# A nanobody against a bacterial plasmid stabilisation system protein

Target sequence: MTLPQLEHPEAVAEFDAAVHWYEEQEPGVGLALIDRAQRARHDIADWPSAAPPFTTAGDGTVIRSRAVHGYPYRIVYAVEREAILILAYAHDRREPGYWLHRLND

Starting nanobody, numbered sequentially along the chain: EVQLVESGGGLVQPGGSLTLSCAASGFESWSANRAWYRQAPGKKRELVAYIIGGGGASYMKSVKGRFTISRDNAKNSVYLQMNSLRAEDTAVYYCAAFLWRDGRAYWGQGTLVTVSS

Backbone model:
Amino acid sequence: MTLPQLEHPEAVAEFDAAVHWYEEQEPGVGLALIDRAQRARHDIADWPSAAPPFTTAGDGTVIRSRAVHGYPYRIVYAVEREAILILAYAHDRREPGYWLHRLND
Amino acid sequence: EVQLVESGGGLVQPGGSLTLSCAASGFESWSANRAWYRQAPGKKRELVAYIIGGGGASYMKSVKGRFTISRDNAKNSVYLQMNSLRAEDTAVYYCAAFLWRDGRAYWGQGTLVTVSS
Repeated sequence: MTLPQLEHPEAVAEFDAAVHWYEEQEPGVGLALIDRAQRARHDIADWPSAAPPFTTAGDGTVIRSRAVHGYPYRIVYAVEREAILILAYAHDRREPGYWLHRLND
Repeated sequence: EVQLVESGGGLVQPGGSLTLSCAASGFESWSANRAWYRQAPGKKRELVAYIIGGGGASYMKSVKGRFTISRDNAKNSVYLQMNSLRAEDTAVYYCAAFLWRDGRAYWGQGTLVTVSS
């Protein structure tokens, strides 16, 4: 029923780094970030095209995002025919589009 | 009610191994993200390792390659296998569970690990 979500390895690594960073600030806050990100991933699974387009890649691929509630992060993703590609867990202050190369990996 | 009970702490020599266990009740194991934290005297409690509901795990840099977190959903338990122990691993170890439907974390009471000659 729902499309599988495939995480780019760089997205996994940056999310893990964010979790550890928040835990250095206060115990339990990184664990809560994991929960909020999982909720956003669940919403993406249920409504993959509900979020308005975030941007369009040079090859015409539509890129969407969904906020991680309570944190300055967005999940950046693309919906393909057979899968949802999780391209980034992007901090709001990161340069827009830094993850674009992940479409080609 | 949600309860988390750690066990397996003790005194061990440097280079030794120890397995910590955390038995939980009051929630479905597969639905919770689980973690081990530790607190050494005079220091802040810090995340050691976490394991998500789907089984993916992550570790702090200083323990990666030496510690392994695992879960047994049938027993509603999580484990921390600690190998190649060092003096700086001495701490009270706490297990934690985050229940997404509750929106909060629950903590055990802790188990002491002492690494000493």

All structures and outcomes here are computational predictions, assessed where the two proteins meet, and none is a measurement.

## The CDR loops and the target's helical face

The first step puts threonine in place of Asn33 in the binder's CDR1 and lysine in place of Arg104 in CDR3. The pair is predicted to boost binding. The starting nanobody has no reliable placement on the target, whereas Thr33 now hydrogen-bonds to target Gln38. Lys104 makes no lasting contact, though neither swap is tested alone. Both enter the baseline, the best design so far.

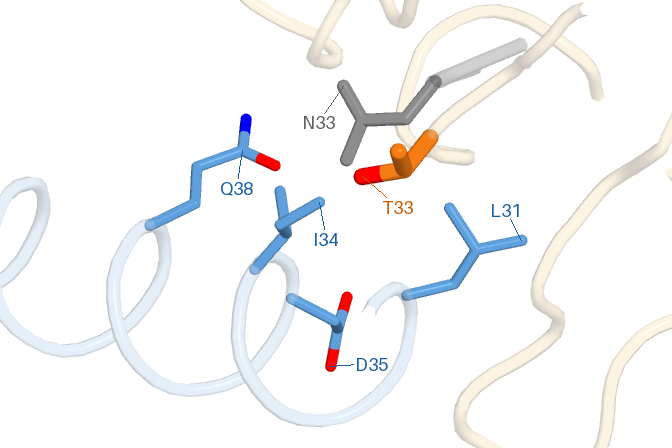
Threonine (orange) in place of Asn33 (gray), with target Leu31, Ile34, Asp35 and Gln38 in blue. Here and below, any dashes link polar atoms that lie close in one sampled model; only those that persist from model to model count as bonds in the text.

With phenylalanine in place of Tyr50 in CDR2 and threonine in place of Ala96 in CDR3, the design is predicted to bind far worse. Tyr50 rests against target Ile34 in the baseline and Ala96 grazes target Leu31, but the variant cannot be placed with confidence. The missing hydroxyl at 50, the added bulk at 96 or both could be responsible.

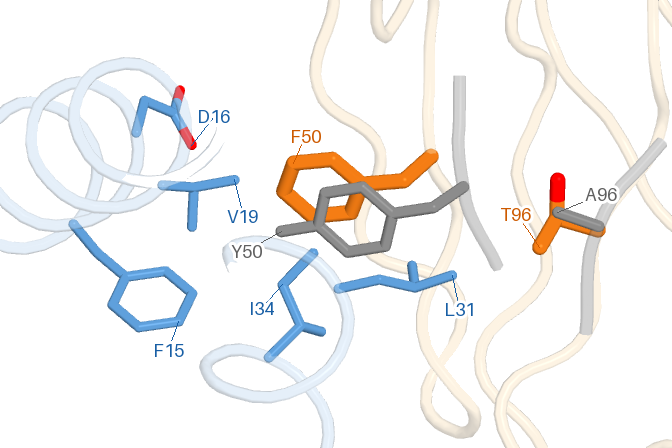
Phenylalanine in place of Tyr50 and threonine in place of Ala96, with target Asp16, Val19, Leu31 and Ile34.

Leucine in place of Ile52 in CDR2 is predicted to diminish binding. Isoleucine packs against target Gln38, while leucine only brushes that residue and target Ile34. The two side chains are isomers, so the difference probably lies in where they branch.

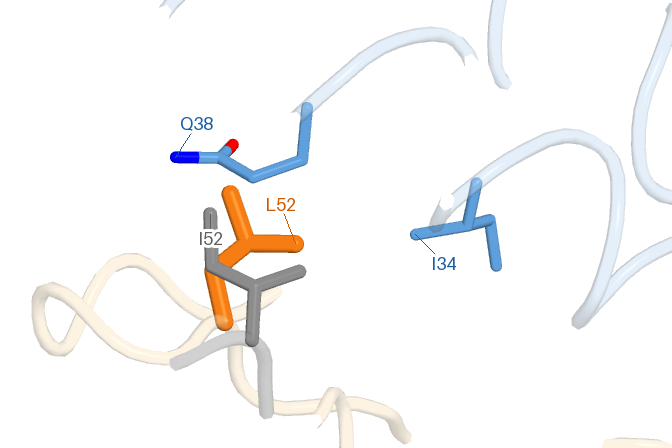
Leucine in place of Ile52, with target Ile34 and Gln38.

The next step repeats leucine in place of Ile52 and adds glutamate in place of Lys104. The predicted effect is negative. Packing against target Gln38 loosens again, and binder Lys44 loses its hydrogen bond to the backbone of target Glu24. Neither residue at 104 holds a contact, so the role of the charge reversal is unclear. The baseline stands.

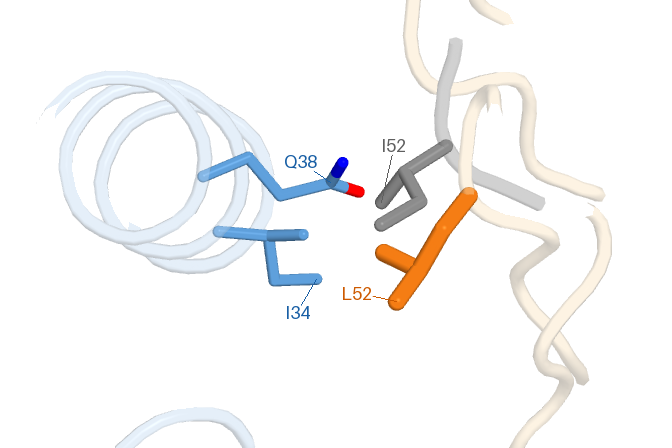
Leucine in place of Ile52, beside target Ile34 and Gln38.

## CDR3, CDR2 and the target surface around Leu31 and Asp35

Alanine in place of Phe98 in CDR3 is predicted to boost binding. The phenylalanine lies against target Leu31, Ala32 and Asp35, and alanine still reaches Leu31 and Asp35. Binder Thr33 now packs against Asp35 and hydrogen-bonds to it through both side chain and backbone, although binder Ser58 loses its bond to target Asp16. Removing the ring plausibly lets polar groups gather around the Asp35 carboxylate. Ala98 joins the baseline.

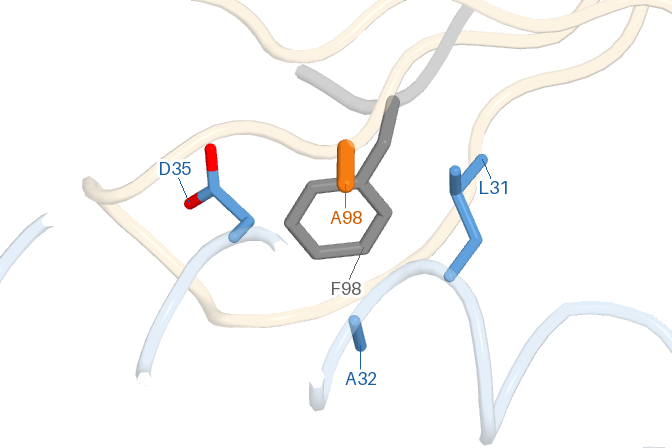
Alanine in place of Phe98, with target Leu31, Ala32 and Asp35.

Valine in place of Tyr50, together with phenylalanine back in place of Ala98, is predicted to diminish binding greatly. The baseline's packing on target Ile34, Leu31 and Asp35 gives way to an uncertain placement. Earlier designs dock with Phe98 when Tyr50 is present, so the returning ring alone seems an insufficient explanation.

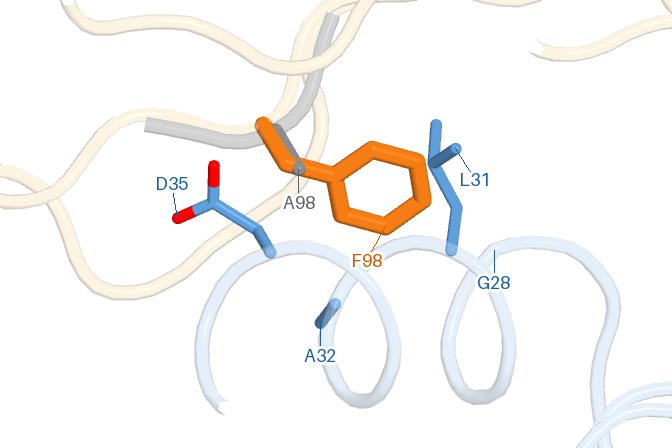
Phenylalanine in place of Ala98, overlaid on the baseline pose, with target Gly28, Leu31, Ala32 and Asp35.

With isoleucine in place of Gly103 in CDR3, the nanobody is predicted to bind worse. Glycine lightly touches target Ala32 and Arg36. Isoleucine instead reaches target Tyr71, and the backbone of binder Trp100 loses its hydrogen bond to target Asp35. A branched residue may reshape the loop at a cost that the new packing does not repay.

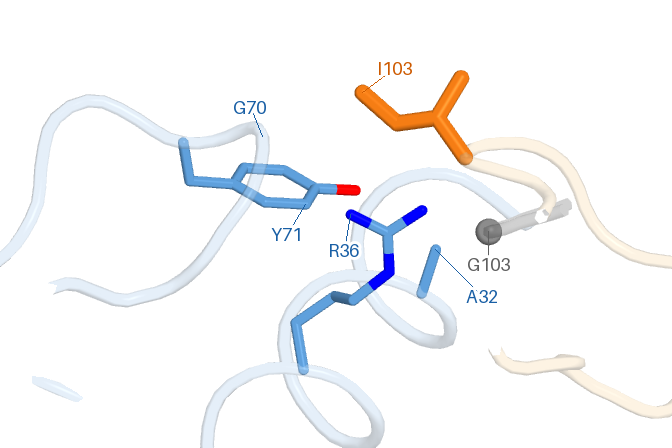
Isoleucine in place of Gly103, with target Ala32, Arg36, Gly70 and Tyr71.

Pairing valine in place of Tyr50 with glycine in place of Asp102 in CDR3 has a negative predicted effect. Valine packs against target Leu31 as well as Ile34, but position 102 gives up a faint contact with target Arg36, and the Trp100 backbone again lets go of target Asp35. Either swap could be at fault, and neither is kept.

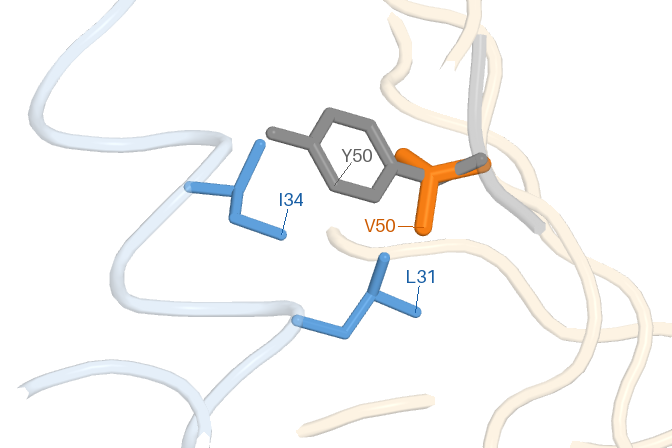
Valine in place of Tyr50, with target Leu31 and Ile34.

Serine in place of Gly54 in CDR2 is predicted to leave binding about unchanged. Neither residue has a lasting contact with the target, so the added hydroxyl presumably finds no partner there. The baseline keeps glycine.

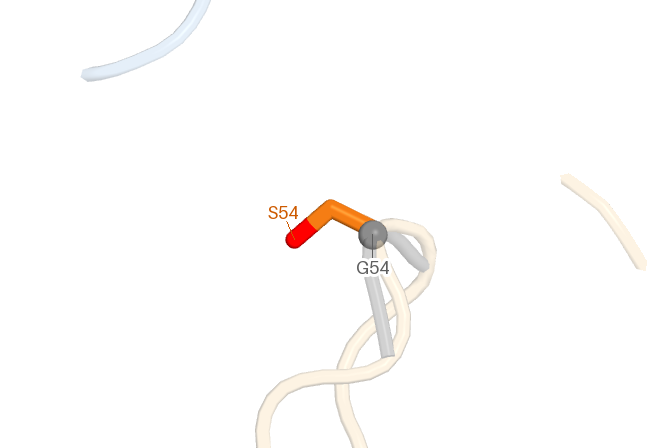
Serine in place of Gly54, with no target residue near enough to show.

Two CDR3 swaps, glutamate in place of Trp100 and glutamine in place of Ala105, are together predicted to diminish binding. Trp100 lies against target Arg36 and Arg39, and its backbone bonds to target Asp35 and Arg36. Glutamate, despite its complementary charge, engages only Arg39, through packing and a backbone bond. Gln105 adds a bond to the backbone of target Gly28, and binder Tyr50 gains contacts with target Asp16 and Val19. However, binder Thr33 leaves Asp35 for target Ile34. The losses around Asp35 may outweigh the gains.

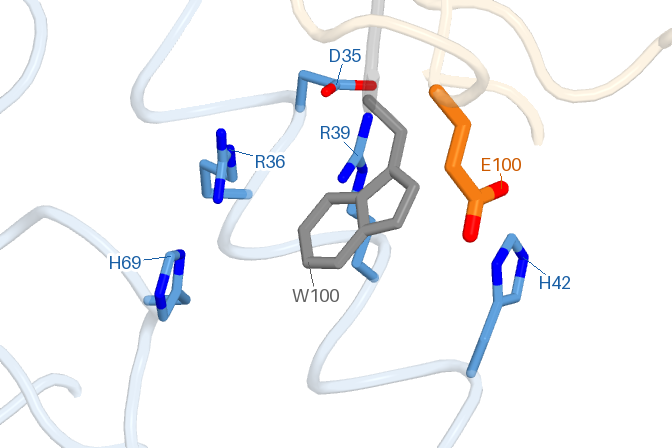
Glutamate in place of Trp100, with target Asp35, Arg36, Arg39, His42 and His69.

With leucine in place of Ala97 and threonine in place of Ala98, both in CDR3, the design is predicted to bind far worse. Leucine, like alanine, only skims target Leu31. Thr98 keeps Leu31 but trades target Asp35 for Ala32, and Asp35 also loses its packing with binder Thr33 and its bond to the Trp100 backbone. This fits a preference for a small residue at 98, although Leu97 may contribute.

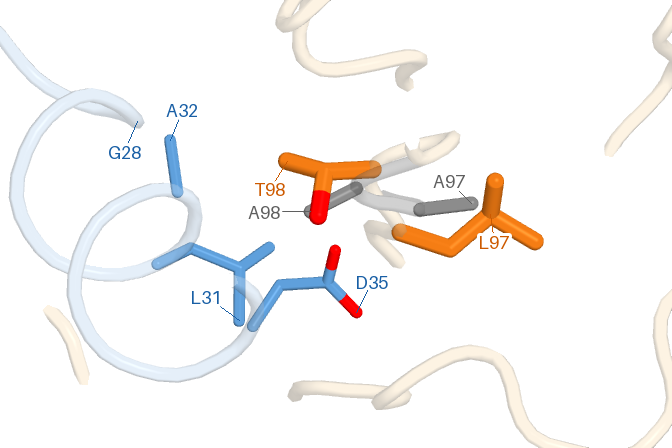
Leucine in place of Ala97 and threonine in place of Ala98, with target Gly28, Leu31, Ala32 and Asp35.

## CDR2 beside target Ile34 and Gln38

For lysine in place of Tyr50, the predicted effect is strongly negative. Tyrosine covers target Ile34, whereas the lysine variant finds no dependable binding position. A flexible, charged chain probably suits this hydrophobic spot poorly. Because the swap comes alone, it is the clearest evidence that position 50 matters.

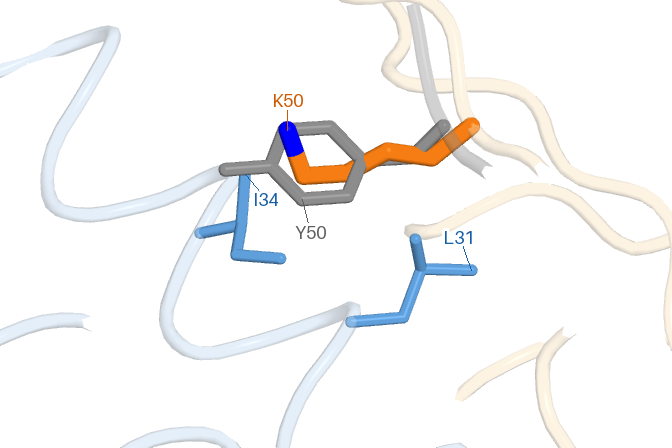
Lysine in place of Tyr50, with target Leu31 and Ile34.

Aspartate in place of Ile52, with phenylalanine in place of Ala97, has a roughly neutral predicted effect. Asp52 preserves the packing against target Gln38 and adds a salt bridge to target Arg41, while position 97 still scarcely meets target Leu31. The cost of stripping water from the charges may offset the bridge, or the swaps may cancel. Neither is carried forward.

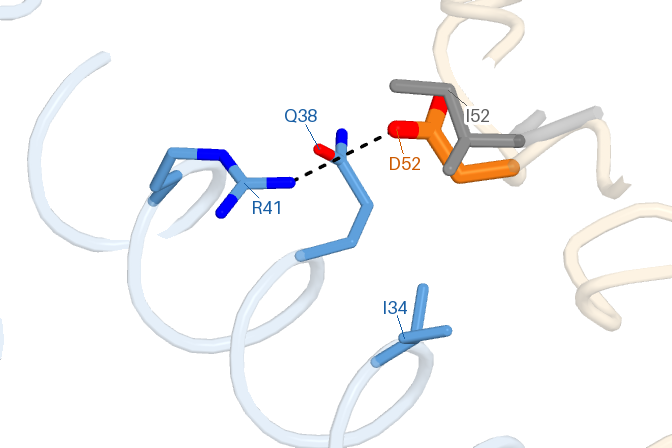
Aspartate in place of Ile52, with target Ile34, Gln38 and Arg41.

Given glutamine in place of Ile52 and aspartate in place of Gly103, the nanobody is predicted to bind about as well as the baseline. Gln52 packs against target Ile34 and Gln38, and Asp103 forms a salt bridge with target Arg36. The backbones of binder Ser31 and Asp102 gain bonds to target Arg39 and Arg36 respectively, but Trp100 loses its bond to target Asp35. Gains and losses appear to balance, and the baseline stays.

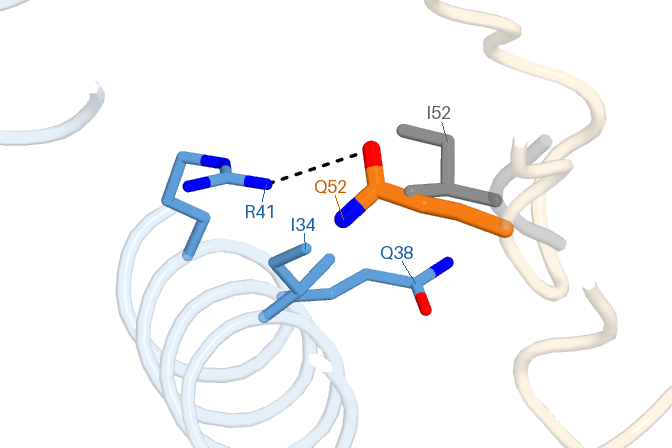
Glutamine in place of Ile52, with target Ile34, Gln38 and Arg41.

## CDR3 and CDR1 along the target from Gly28 to Arg39

Arginine in place of Trp100 and glycine in place of Arg101 are jointly predicted to boost binding. Arg100 only grazes target Asp35 and Arg39, giving up tryptophan's packing. Where Arg101 has no stable contact, Gly101 takes over the backbone bonds to target Asp35 and Arg36. Binder Thr33 exchanges its bonds to Asp35 for packing on target Ile34. Glycine's flexibility may help the loop present its backbone to the helix, but the two swaps cannot be separated. Both enter the baseline.

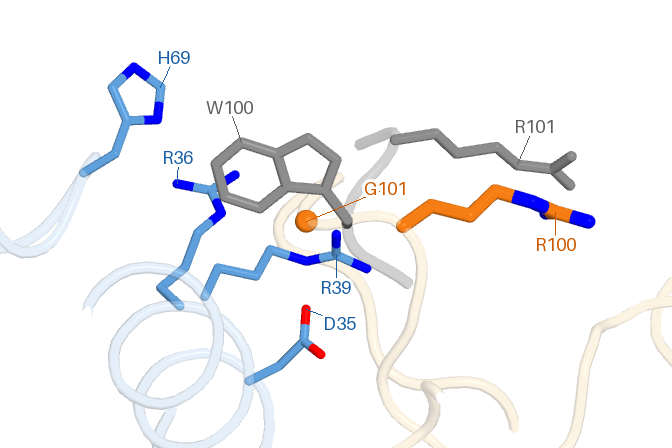
Arginine in place of Trp100 and glycine in place of Arg101, with target Asp35, Arg36, Arg39 and His69.

With alanine in place of Thr33 and valine in place of Ala105, the predicted effect is positive. Position 33 keeps target Ile34 and releases Leu31, while Val105 extends its packing from target Gly28 to Leu31 and Ala32. Binder Tyr37 and Tyr50 gain packing on target Gly28 and Val19 respectively, and binder Ser58 bonds to target His20. Binder Ile52 loses its packing on target Gln38, as does binder Trp107 on target Pro27. The pair probably reseats the nanobody on this nonpolar patch, and both swaps are kept.

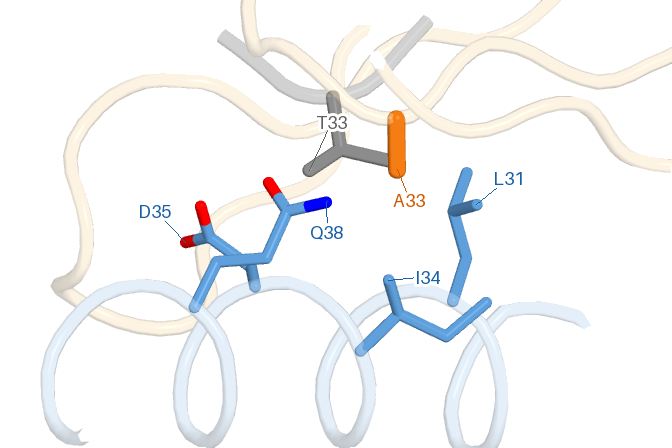
Alanine in place of Thr33, with target Leu31, Ile34, Asp35 and Gln38.

## The whole interface

This baseline is the best design overall and is predicted to bind far better than the start, with a confidently modelled interface. Its changed residues are Ala33, Ala98, Arg100, Gly101, Lys104 and Val105.

Final sequence: EVQLVESGGGLVQPGGSLTLSCAASGFESWSAARAWYRQAPGKKRELVAYIIGGGGASYMKSVKGRFTISRDNAKNSVYLQMNSLRAEDTAVYYCAAALRGDGKVYWGQGTLVTVSS

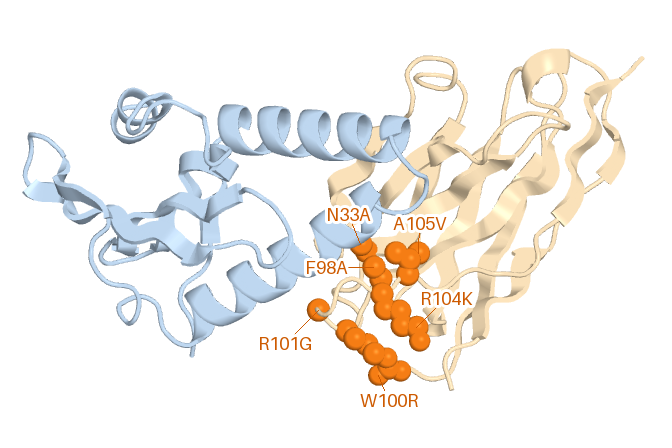
The final complex, with the target pale blue, the binder pale orange and side chains that differ from the start as orange spheres.

The predictions favor a binder that covers target Gly28, Leu31, Ala32 and Ile34 with compact nonpolar side chains: alanine at 33, 35 and 98, and valine at 105. They also favor a CDR3 that offers its backbone to charged groups. Binder residues 99 and 101 to 103 bond this way to target Asp35, despite the like charge of binder Asp102, while 102 and 100 reach target Arg36 and Arg39.

Tyrosine is favored at 50, where it packs on target Val19 and Ile34 and hydrogen-bonds to target Asp16. Binder Ser58 bonds to target Asp16 and His20, and framework residues Tyr37, Lys44, Arg45, Leu47 and Trp107 meet the target between Glu23 and Gly28, though no step varies these six.

The predictions disfavor replacing Tyr50, putting leucine at 52, adding bulk at 98 and placing isoleucine at 103. New salt bridges bring no net predicted gain in the pairs tried, and no step that removes CDR3's backbone bond to target Asp35 without replacing it improves on the baseline.